# Designing a minibinder against a PepSY-like protein from Segetibacter

The target is a Segetibacter protein containing a beta-lactamase-inhibitor-like, PepSY-like domain. The sequence used here may represent only one domain of it.

Target sequence: MKKLFIAALVALTISTSAFAQDVNQIDPKAVQNFEATFVGASKVEWTSKESFTKASFLQDEQKVEVFYNPDGDLIATTKQVKMEELPTFVKRTFTKKYSDYNVTEAFKFNADAETNYFVAAENDKESIVLKVANGSISVYSRTSKI

The starting design, a 92-residue minibinder: MLRIISAKIEKNILYILLVDSDGDEYEIRKKKISYNEVKIIYKKNGEIVKEVEIEDSDLPFPKNNKKELGLAVKKAITRFIIRMIFKDIFQR

Predicted starting complex, target first:
């Protein structure tokens, strides 16, 4: 399902020329800000996208992802969470309205000084993402399977 | 990485043109449609890929002020990048 690939560290610039090429693809400002903020992070994997740089790592056995803009500023974080970390009405709503779906993941998303929770779920016909906010659940996105 | 090619306001519409390292062009158009709502159009290579209408009580629409234009551009690009982050999260 998820491909977490590539762990490229700027601190490994003494590596071979092939590894130097990979390090040059990771924004050094993002790496510097990450290392200053997330001391002791382990199994860090960097991904460079056209509009952001992502670091994926484990914290307390949970997947955390952090996202940097082209200037190296932290703009978003996600933390994988268990359904039991969400308010109890989430499970009740799921049983009542979404009984034909299976939860694939739940996560906490922080951006723009806001915290929101999301639940991804799927059945044979579609994938949905539910947003949990203000004591309620709404459909954030819906994608048909073919 | 994305680079800003131009940013301007004409007739109360904010235009931002961006290019990535593959040469793909992105355009953000933000237009105020009422006192508390804006319409945002995202284009890729000349084609509209998303249109949204959102509540915008927090974004000033600049009046030929470089400082206000810079803030509006930064906010619009941040929103665009967050949209790309969500696309990455949900497309995996």
């Amino acid at each position: 399902m998820k491909k977490l690939f590539i762990a490229a560290l700027v601190a490994l610039t003494i590596s071979t020329s092939a590894f130097a090429q990979d390090v040059n693809q990771i924004d050094p400002k993002a790496v510097q800000n990450f290392e200053a903020t997330f001391v002791g992070a382990s199994k860090v994997e960097w991904t460079s996208k056209e509009s952001f740089t992502k670091a994926s790592f484990l914290q307390d056995e949970q997947k955390v992802e952090v996202f940097y803009n082209p200037d190296g500023d932290l703009i978003a974080t996600t933390k994988q969470v268990k359904m039991e970390e969400l308010p109890t009405f989430v499970k009740r709503t799921f049983t009542k309205k979404y009984s034909d779906y299976n939860v694939t993941e739940a996560f906490k998303f922080n951006a723009d000084a806001e915290t929101n929770y999301f639940v991804a779920a799927e059945n044979d016909k579609e994938s949905i993402v539910l947003k949990v906010a203000n004591g309620s659940i709404s459909v954030y996105s819906r994608t048909s399977k073919i | 990485m994305l680079r800003i090619i131009s940013a301007k306001i004409e007739k109360n519409i904010l235009y931002i043109l961006l290019v990535d390292s593959d040469g793909d062009e992105y355009e953000i158009r933000k237009k105020k449609i009422s006192y508390n709502e804006v319409k945002i159009i995202y284009k890729k290579n000349g084609e509209i890929v998303k249109e949204v209408e959102i509540e915008d009580s927090d974004l000033p629409f600049p009046k030929n002020n470089k400082k206000e234009l810079g803030l509006a551009v930064k906010k619009a690009i941040t929103r665009f990048i967050i949209r790309m982050i969500f696309k990455d999260i949900f497309q995996r």

The site on the target is a set of strands bearing hydrophobic residues, including Phe67, Ile75, Phe107, Phe109, Phe118 and Tyr140. Adjoining loops contribute Phe52 and polar residues such as Lys49, Glu50, Ser51 and Asn69. The binder meets this surface with a helix, its N-terminus and the end of its second strand.

All structures and changes in binding described here come from computation, not experiment. Each mutant is made from, and compared with, the template, meaning the best design up to that point. Edits always refer to binder residues.

## 1. I89L

Once I89L is made, the binder is predicted to grip the target about as tightly as the template does. Ile89, in the helix, rests against the target's Phe67, Phe107 and Phe109. Leucine keeps Phe67 and Phe109 but loses Phe107 as the binder repositions. An equally large aliphatic side chain seems to serve this aromatic patch comparably well. The starting design remains the template.

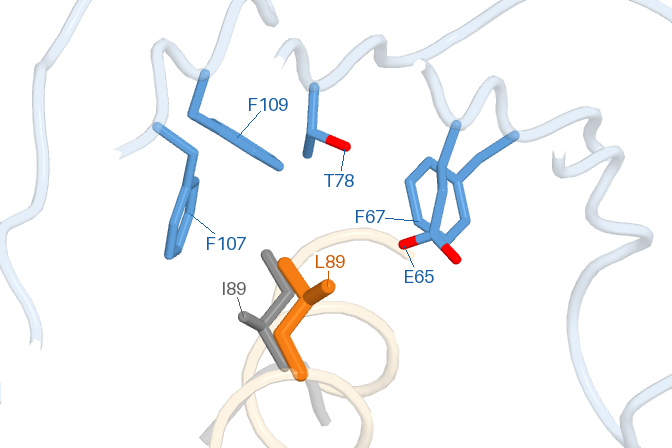
I89L beside the target's Phe67, Phe107 and Phe109, with the old side chain in gray, the new one in orange and target residues in blue. Here and below, any dashes link polar atoms that lie close in one sampled model; only those that persist from model to model count as bonds in the text.

## 2. D20E

If D20E is applied, predicted binding falls sharply. Asp20, on the second strand, lies against the target's Glu50 despite their like charges. The longer glutamate keeps that pairing and adds a hydrogen bond to target Ser51, but the binder moves and its Ser21 loses a backbone hydrogen bond to Glu50. The extra length may disturb the local fit. The edit is dropped.

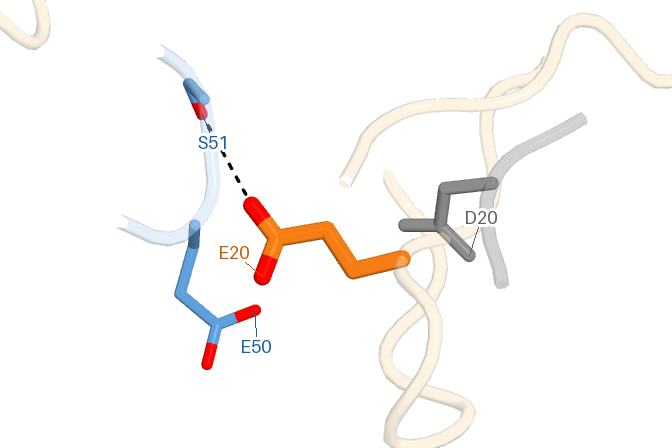
D20E with the target's Glu50 and Ser51.

## 3. D88G

Following D88G, the binder is expected to bind less tightly. Asp88, in the helix, forms salt bridges with the target's Lys49 and Lys54 and touches Phe52. Glycine does none of this, and the binder settles differently, with its Met1 and Met84 leaving target Ser51. Lost charge pairing probably contributes, as may glycine's poor helix propensity. Asp88 stays.

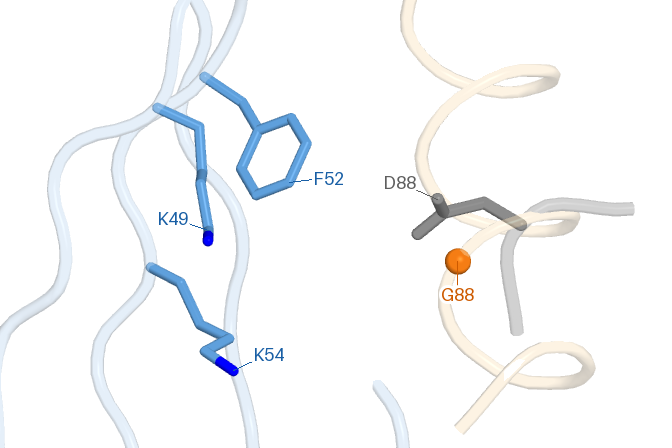
D88G with the target's Lys49, Phe52 and Lys54.

## 4. L2H/D20K/I89L

Modelling L2H/D20K/I89L suggests poorer binding. Lys20 replaces a like-charge pairing with a salt bridge to target Glu50, and Leu89 exchanges the target's Phe67 for Thr78. His2 hydrogen bonds to target Ser51 but lacks the backbone bond that Leu2 makes with Glu50. The binder shifts, and its Ser21 also loses its backbone bond to Glu50, although Met1 gains one.

No single edit can be blamed, but an attractive new salt bridge does not guarantee a better design. The template is unchanged.

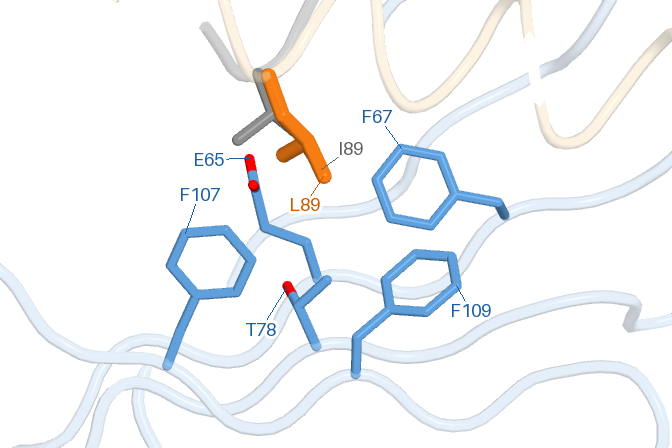
The I89L edit with the target's Phe67, Thr78, Phe107 and Phe109.

## 5. K63V/L69F/F86L

With K63V/L69F/F86L, the binder is predicted to grip more tightly than the template. Binder positions 63, in a loop, and 69, in the helix, make no lasting target contact before or after. Leu86 keeps the contacts of Phe86 with the target's Phe109 and Phe118 and also reaches Tyr140.

Leucine may fit these rings better, or the other edits may steady the binder's fold; their contributions cannot be separated. This mutant becomes the template.

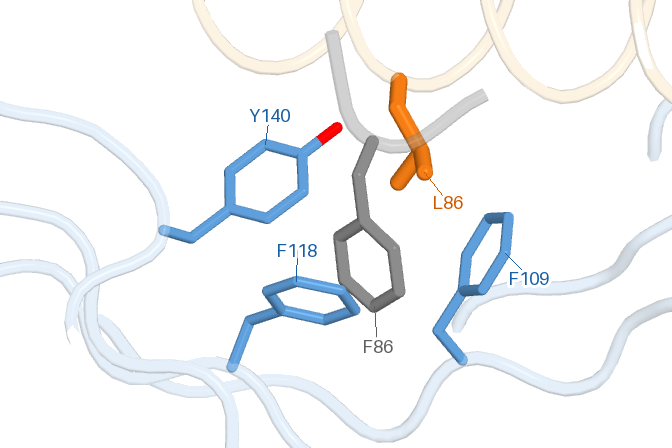
The F86L edit with the target's Phe109, Phe118 and Tyr140.

## 6. R79Q

If R79Q is applied, computed binding stays flat. Arginine and glutamine at this helix position both only graze target Asp112. In the mutant, binder Lys75 forms a salt bridge with Asp112, while binder Arg92 loses one with Glu105. These peripheral charge pairs appear interchangeable, and the template keeps Arg79.

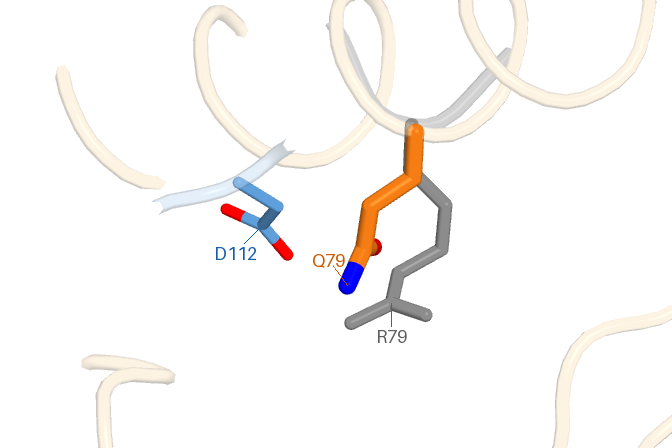
R79Q with the target's Asp112.

## 7. L2I/I9K/V73Y

Following L2I/I9K/V73Y, the binder is expected to bind far less tightly. Leu2 makes a backbone hydrogen bond with target Glu50 and leans on Ser51. Ile2 does neither, and the neighbouring Met1 also lets go of both residues as the binder moves.

Isoleucine's branching near the backbone may be awkward here. However, the edits in the first strand (I9K) and helix (V73Y), though off the interface, could equally disturb the fold. None is kept.

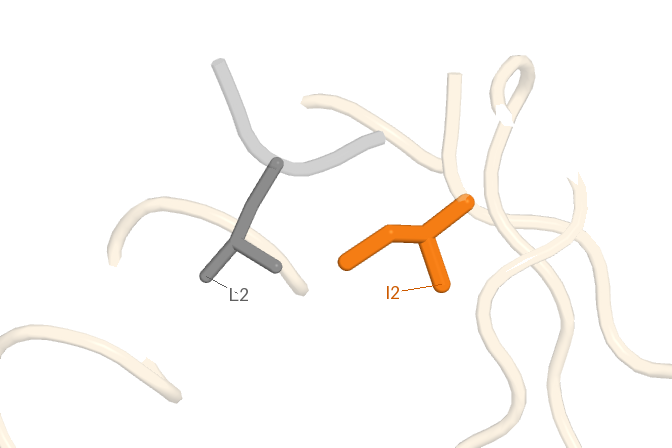
The L2I edit, with the old binder laid onto the new pose and no target residue near enough to draw.

## 8. K66Q/I81S/I85Q

Modelling K66Q/I81S/I85Q suggests much poorer binding, and no reliable arrangement of the complex emerges. In the template, binder Lys66 is off the interface, Ile81 meets the target's Ser51 and Ile75, and Ile85 nestles among Phe52, Phe67, Ile75 and Phe109. Making both isoleucines polar plausibly strips the helix of its hydrophobic anchor, although the edits are not tested separately. The mutant is discarded.

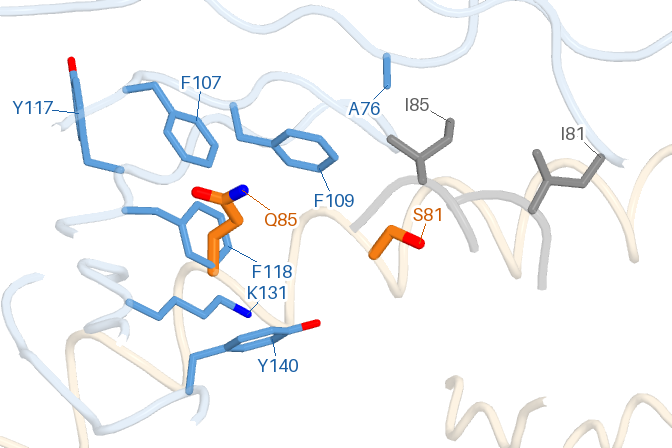
I85Q and I81S laid onto the earlier design's pose, with target residues including Phe107, Phe109 and Phe118.

## 9. D20P

Once D20P is made, the binder is predicted to hold the target more loosely. Proline loses the contact of Asp20 with target Glu50, and in the altered placement binder Met1 detaches from Glu50 and Ser51. Removing the like charge brings no net benefit, perhaps because proline reshapes the strand end beside the N-terminus. The template stands.

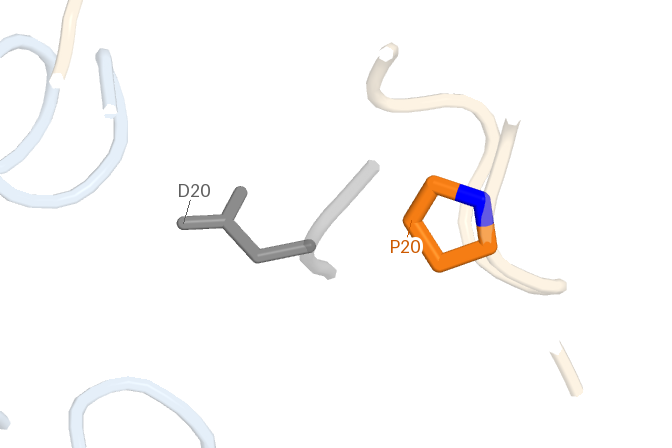
D20P, with the old binder laid onto the new pose and no target residue within drawing range.

## 10. D20E

If D20E is applied again, now to the template carrying K63V/L69F/F86L, predicted binding goes down. This time Glu20 leaves target Glu50 and lies near another acid, Asp71. The binder is displaced, and its Met1 again loses Glu50 and Ser51. In both backgrounds, keeping the charge while lengthening the side chain seems to unsettle this edge of the interface. Asp20 is retained.

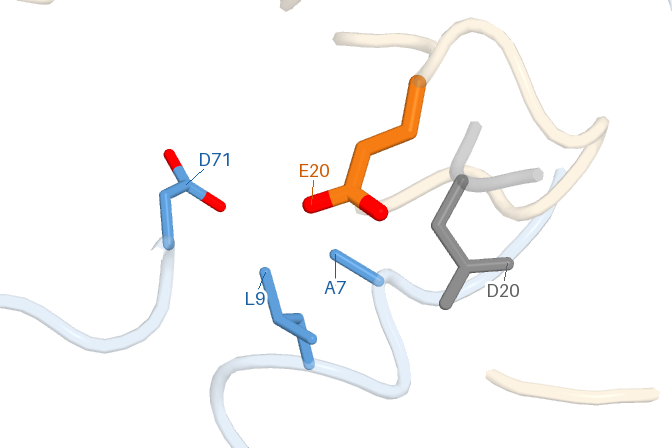
D20E, with the old binder laid onto the new pose, and the target's Ala7, Leu9 and Asp71.

## 11. I85Y

Following I85Y, the binder is expected to bind much less tightly, and it cannot be placed on the target with confidence. Ile85 occupies the space bounded by the target's Phe52, Phe67, Ile75 and Phe109. Tyrosine brings a bulky ring and a polar hydroxyl, so this pocket probably needs a close, nonpolar fit. The edit is rejected.

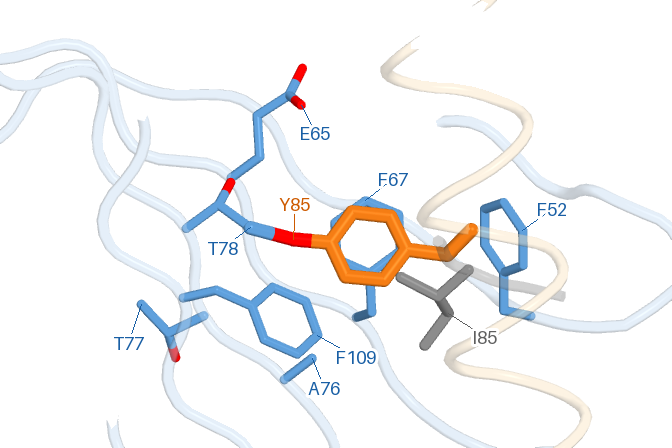
I85Y with target residues including Phe52, Phe67 and Phe109.

## 12. K66D

Modelling K66D suggests essentially unchanged binding. Neither lysine nor aspartate at this helix position engages the target consistently, which probably explains why reversing the charge matters so little. Binder Met84 picks up a contact with target Ser51 without evident benefit. The template keeps Lys66.

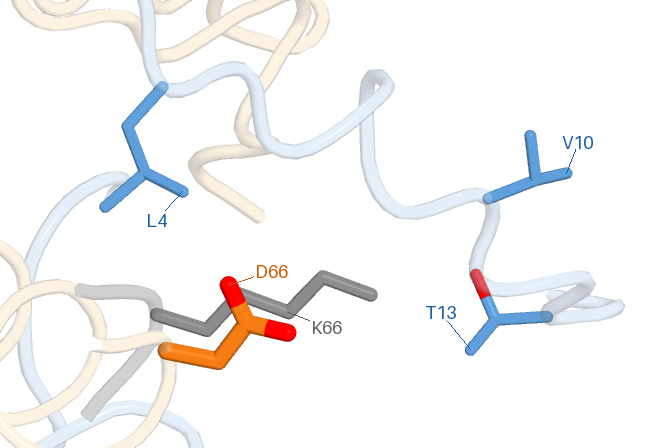
K66D with the target's Leu4, Val10 and Thr13.

## 13. D20H

With D20H, the binder is predicted to grip far more loosely. Histidine gives up the contact with target Glu50, the binder reorients, and its Met1 again parts from Glu50 and Ser51. New contacts, from binder Ile82 to target Asp112 and from Met84 to Ser51, do not compensate. Aspartate may support a local shape that its replacements do not, so it stays.

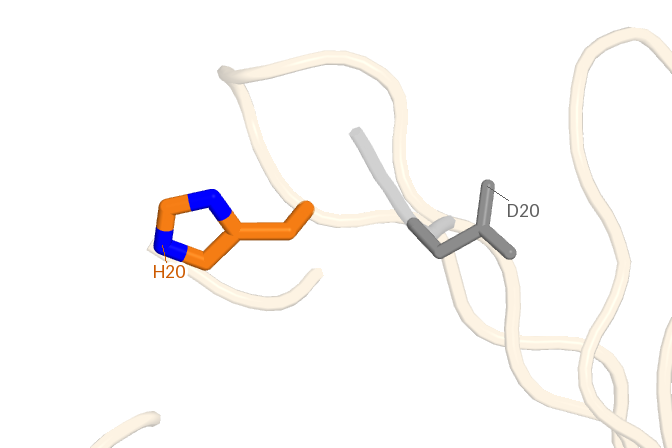
D20H, with the old binder laid onto the new pose and no target residue close enough to show.

## 14. T78N

If T78N is applied, predicted binding goes up. Binder Thr78, in the helix, has no persistent target contact, whereas Asn78 hydrogen bonds to target Asn69. Elsewhere, binder Lys74 gains a salt bridge with target Asp73, and Asp88 loses its bridge with Lys54. The amide reaches farther than threonine's hydroxyl, which likely lets it secure the polar rim beside the hydrophobic patch. This mutant becomes the template.

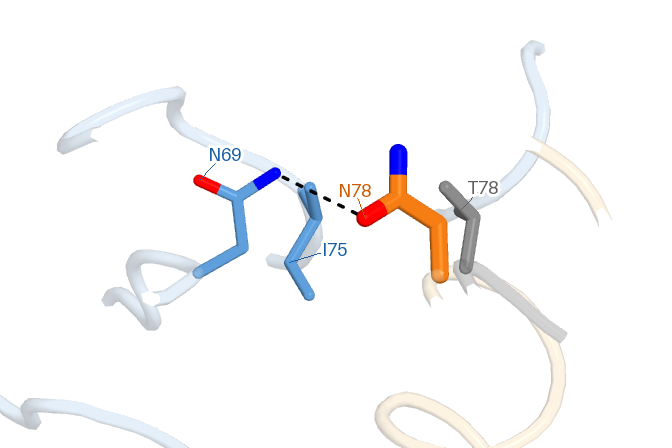
T78N with the target's Asn69 and Ile75.

## 15. M1L/I85L/L86Q

Following M1L/I85L/L86Q, the binder is expected to bind far less tightly. Leu1 keeps the backbone hydrogen bond to target Glu50 but loses methionine's close packing with Glu50 and Ser51. Leu85 trades target Ile75 for Ala76. Gln86 still touches the target's Phe109 and Phe118, but now sets a polar amide against their rings.

Burying that amide may be costly, though either leucine could also contribute. The template is unchanged.

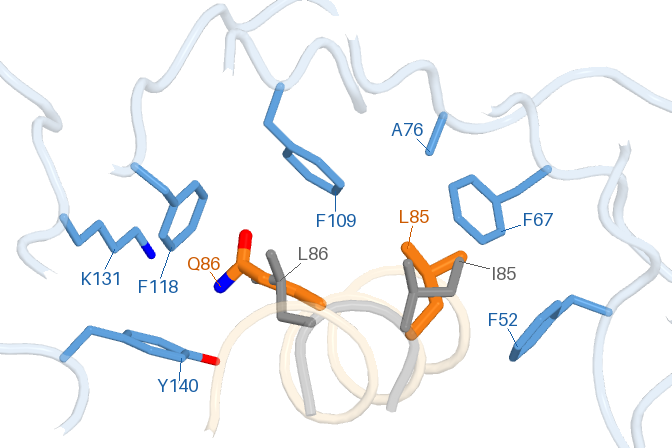
I85L and L86Q with target residues including Phe67, Ala76, Phe109 and Phe118.

## 16. L2F/S21H/F90I

Modelling L2F/S21H/F90I suggests poorer binding. Phe2 still touches target Ser51 but loses the backbone bond to Glu50. His21 only brushes Glu50, where Ser21 makes hydrogen bonds. Near the helix end, Ile90 keeps the target's Val129 and Tyr140 but misses Phe107 and Phe118, which the larger Phe90 reaches. Each edit removes contacts, so any could be responsible, and none is carried forward.

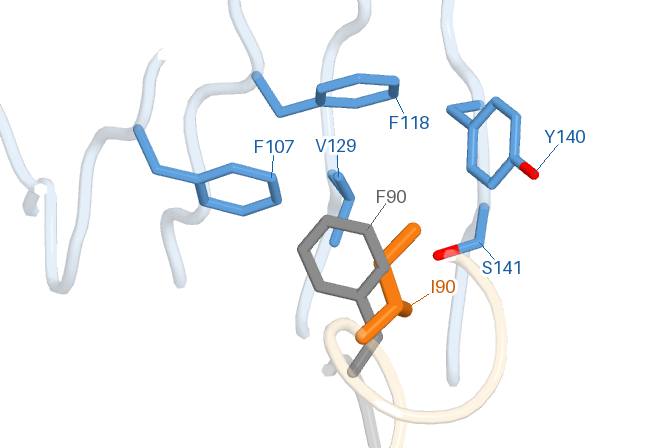
The F90I edit with the target's Phe107, Phe118, Val129 and Tyr140.

## 17. F61D

Once F61D is made, the binder is predicted to grip much more loosely. Neither residue at this loop position holds any contact with the target, and the loss of the salt bridge from binder Lys74 to target Asp73 hardly explains so large a change. Phe61 may instead support the binder's own fold, a role a small charged residue would fill poorly. The edit is dropped.

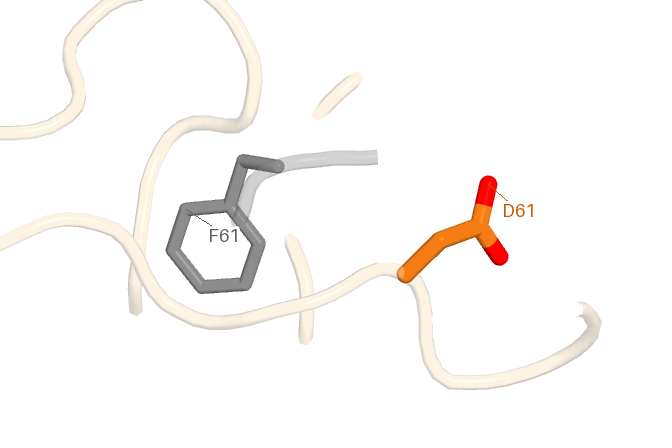
F61D, with the old binder laid onto the new pose and no target residue near enough to appear.

## The final design and what the target favors

The best design is mutant 14, which carries K63V/L69F/T78N/F86L. It is predicted to bind far better than the starting design, and its interface is modelled with confidence.

Final sequence: MLRIISAKIEKNILYILLVDSDGDEYEIRKKKISYNEVKIIYKKNGEIVKEVEIEDSDLPFPVNNKKEFGLAVKKAINRFIIRMILKDIFQR

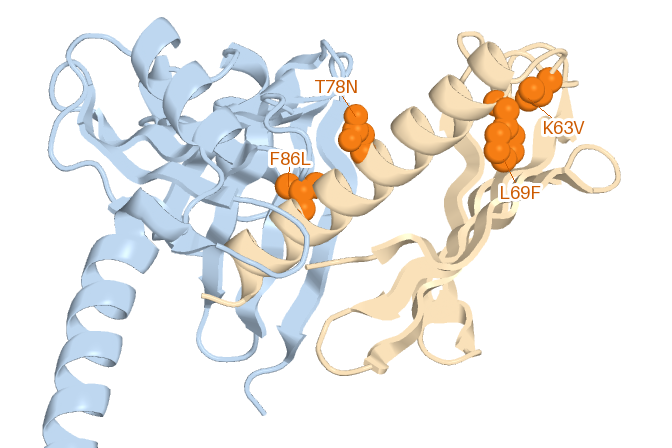
The final complex, with the target in pale blue, the binder in pale orange and side chains that differ from the start as orange spheres.

The predictions favor a hydrophobic helix face, formed by binder Ile81, Ile82, Ile85, Leu86, Ile89 and Phe90, laid across the target's aromatic patch. Position 85 does best with isoleucine among the residues tried, while 89 accepts isoleucine or leucine. Leucine at 86 and phenylalanine at 90 are supported only by combined edits.

At the rim, the models favor binder Asn78 facing target Asn69, and Asp88 facing Lys49. Binder Met1, Leu2, Asp20 and Ser21 hold the target's Glu50 and Ser51, and Asp20 is preferred to every replacement tried despite its like charge. Binder positions 66 and 79 appear more tolerant.

The predictions argue against polar or oversized side chains in the hydrophobic centre, glycine at 88, changes that loosen the hold on target Glu50, and a charge in place of binder Phe61, even though it lies outside the interface.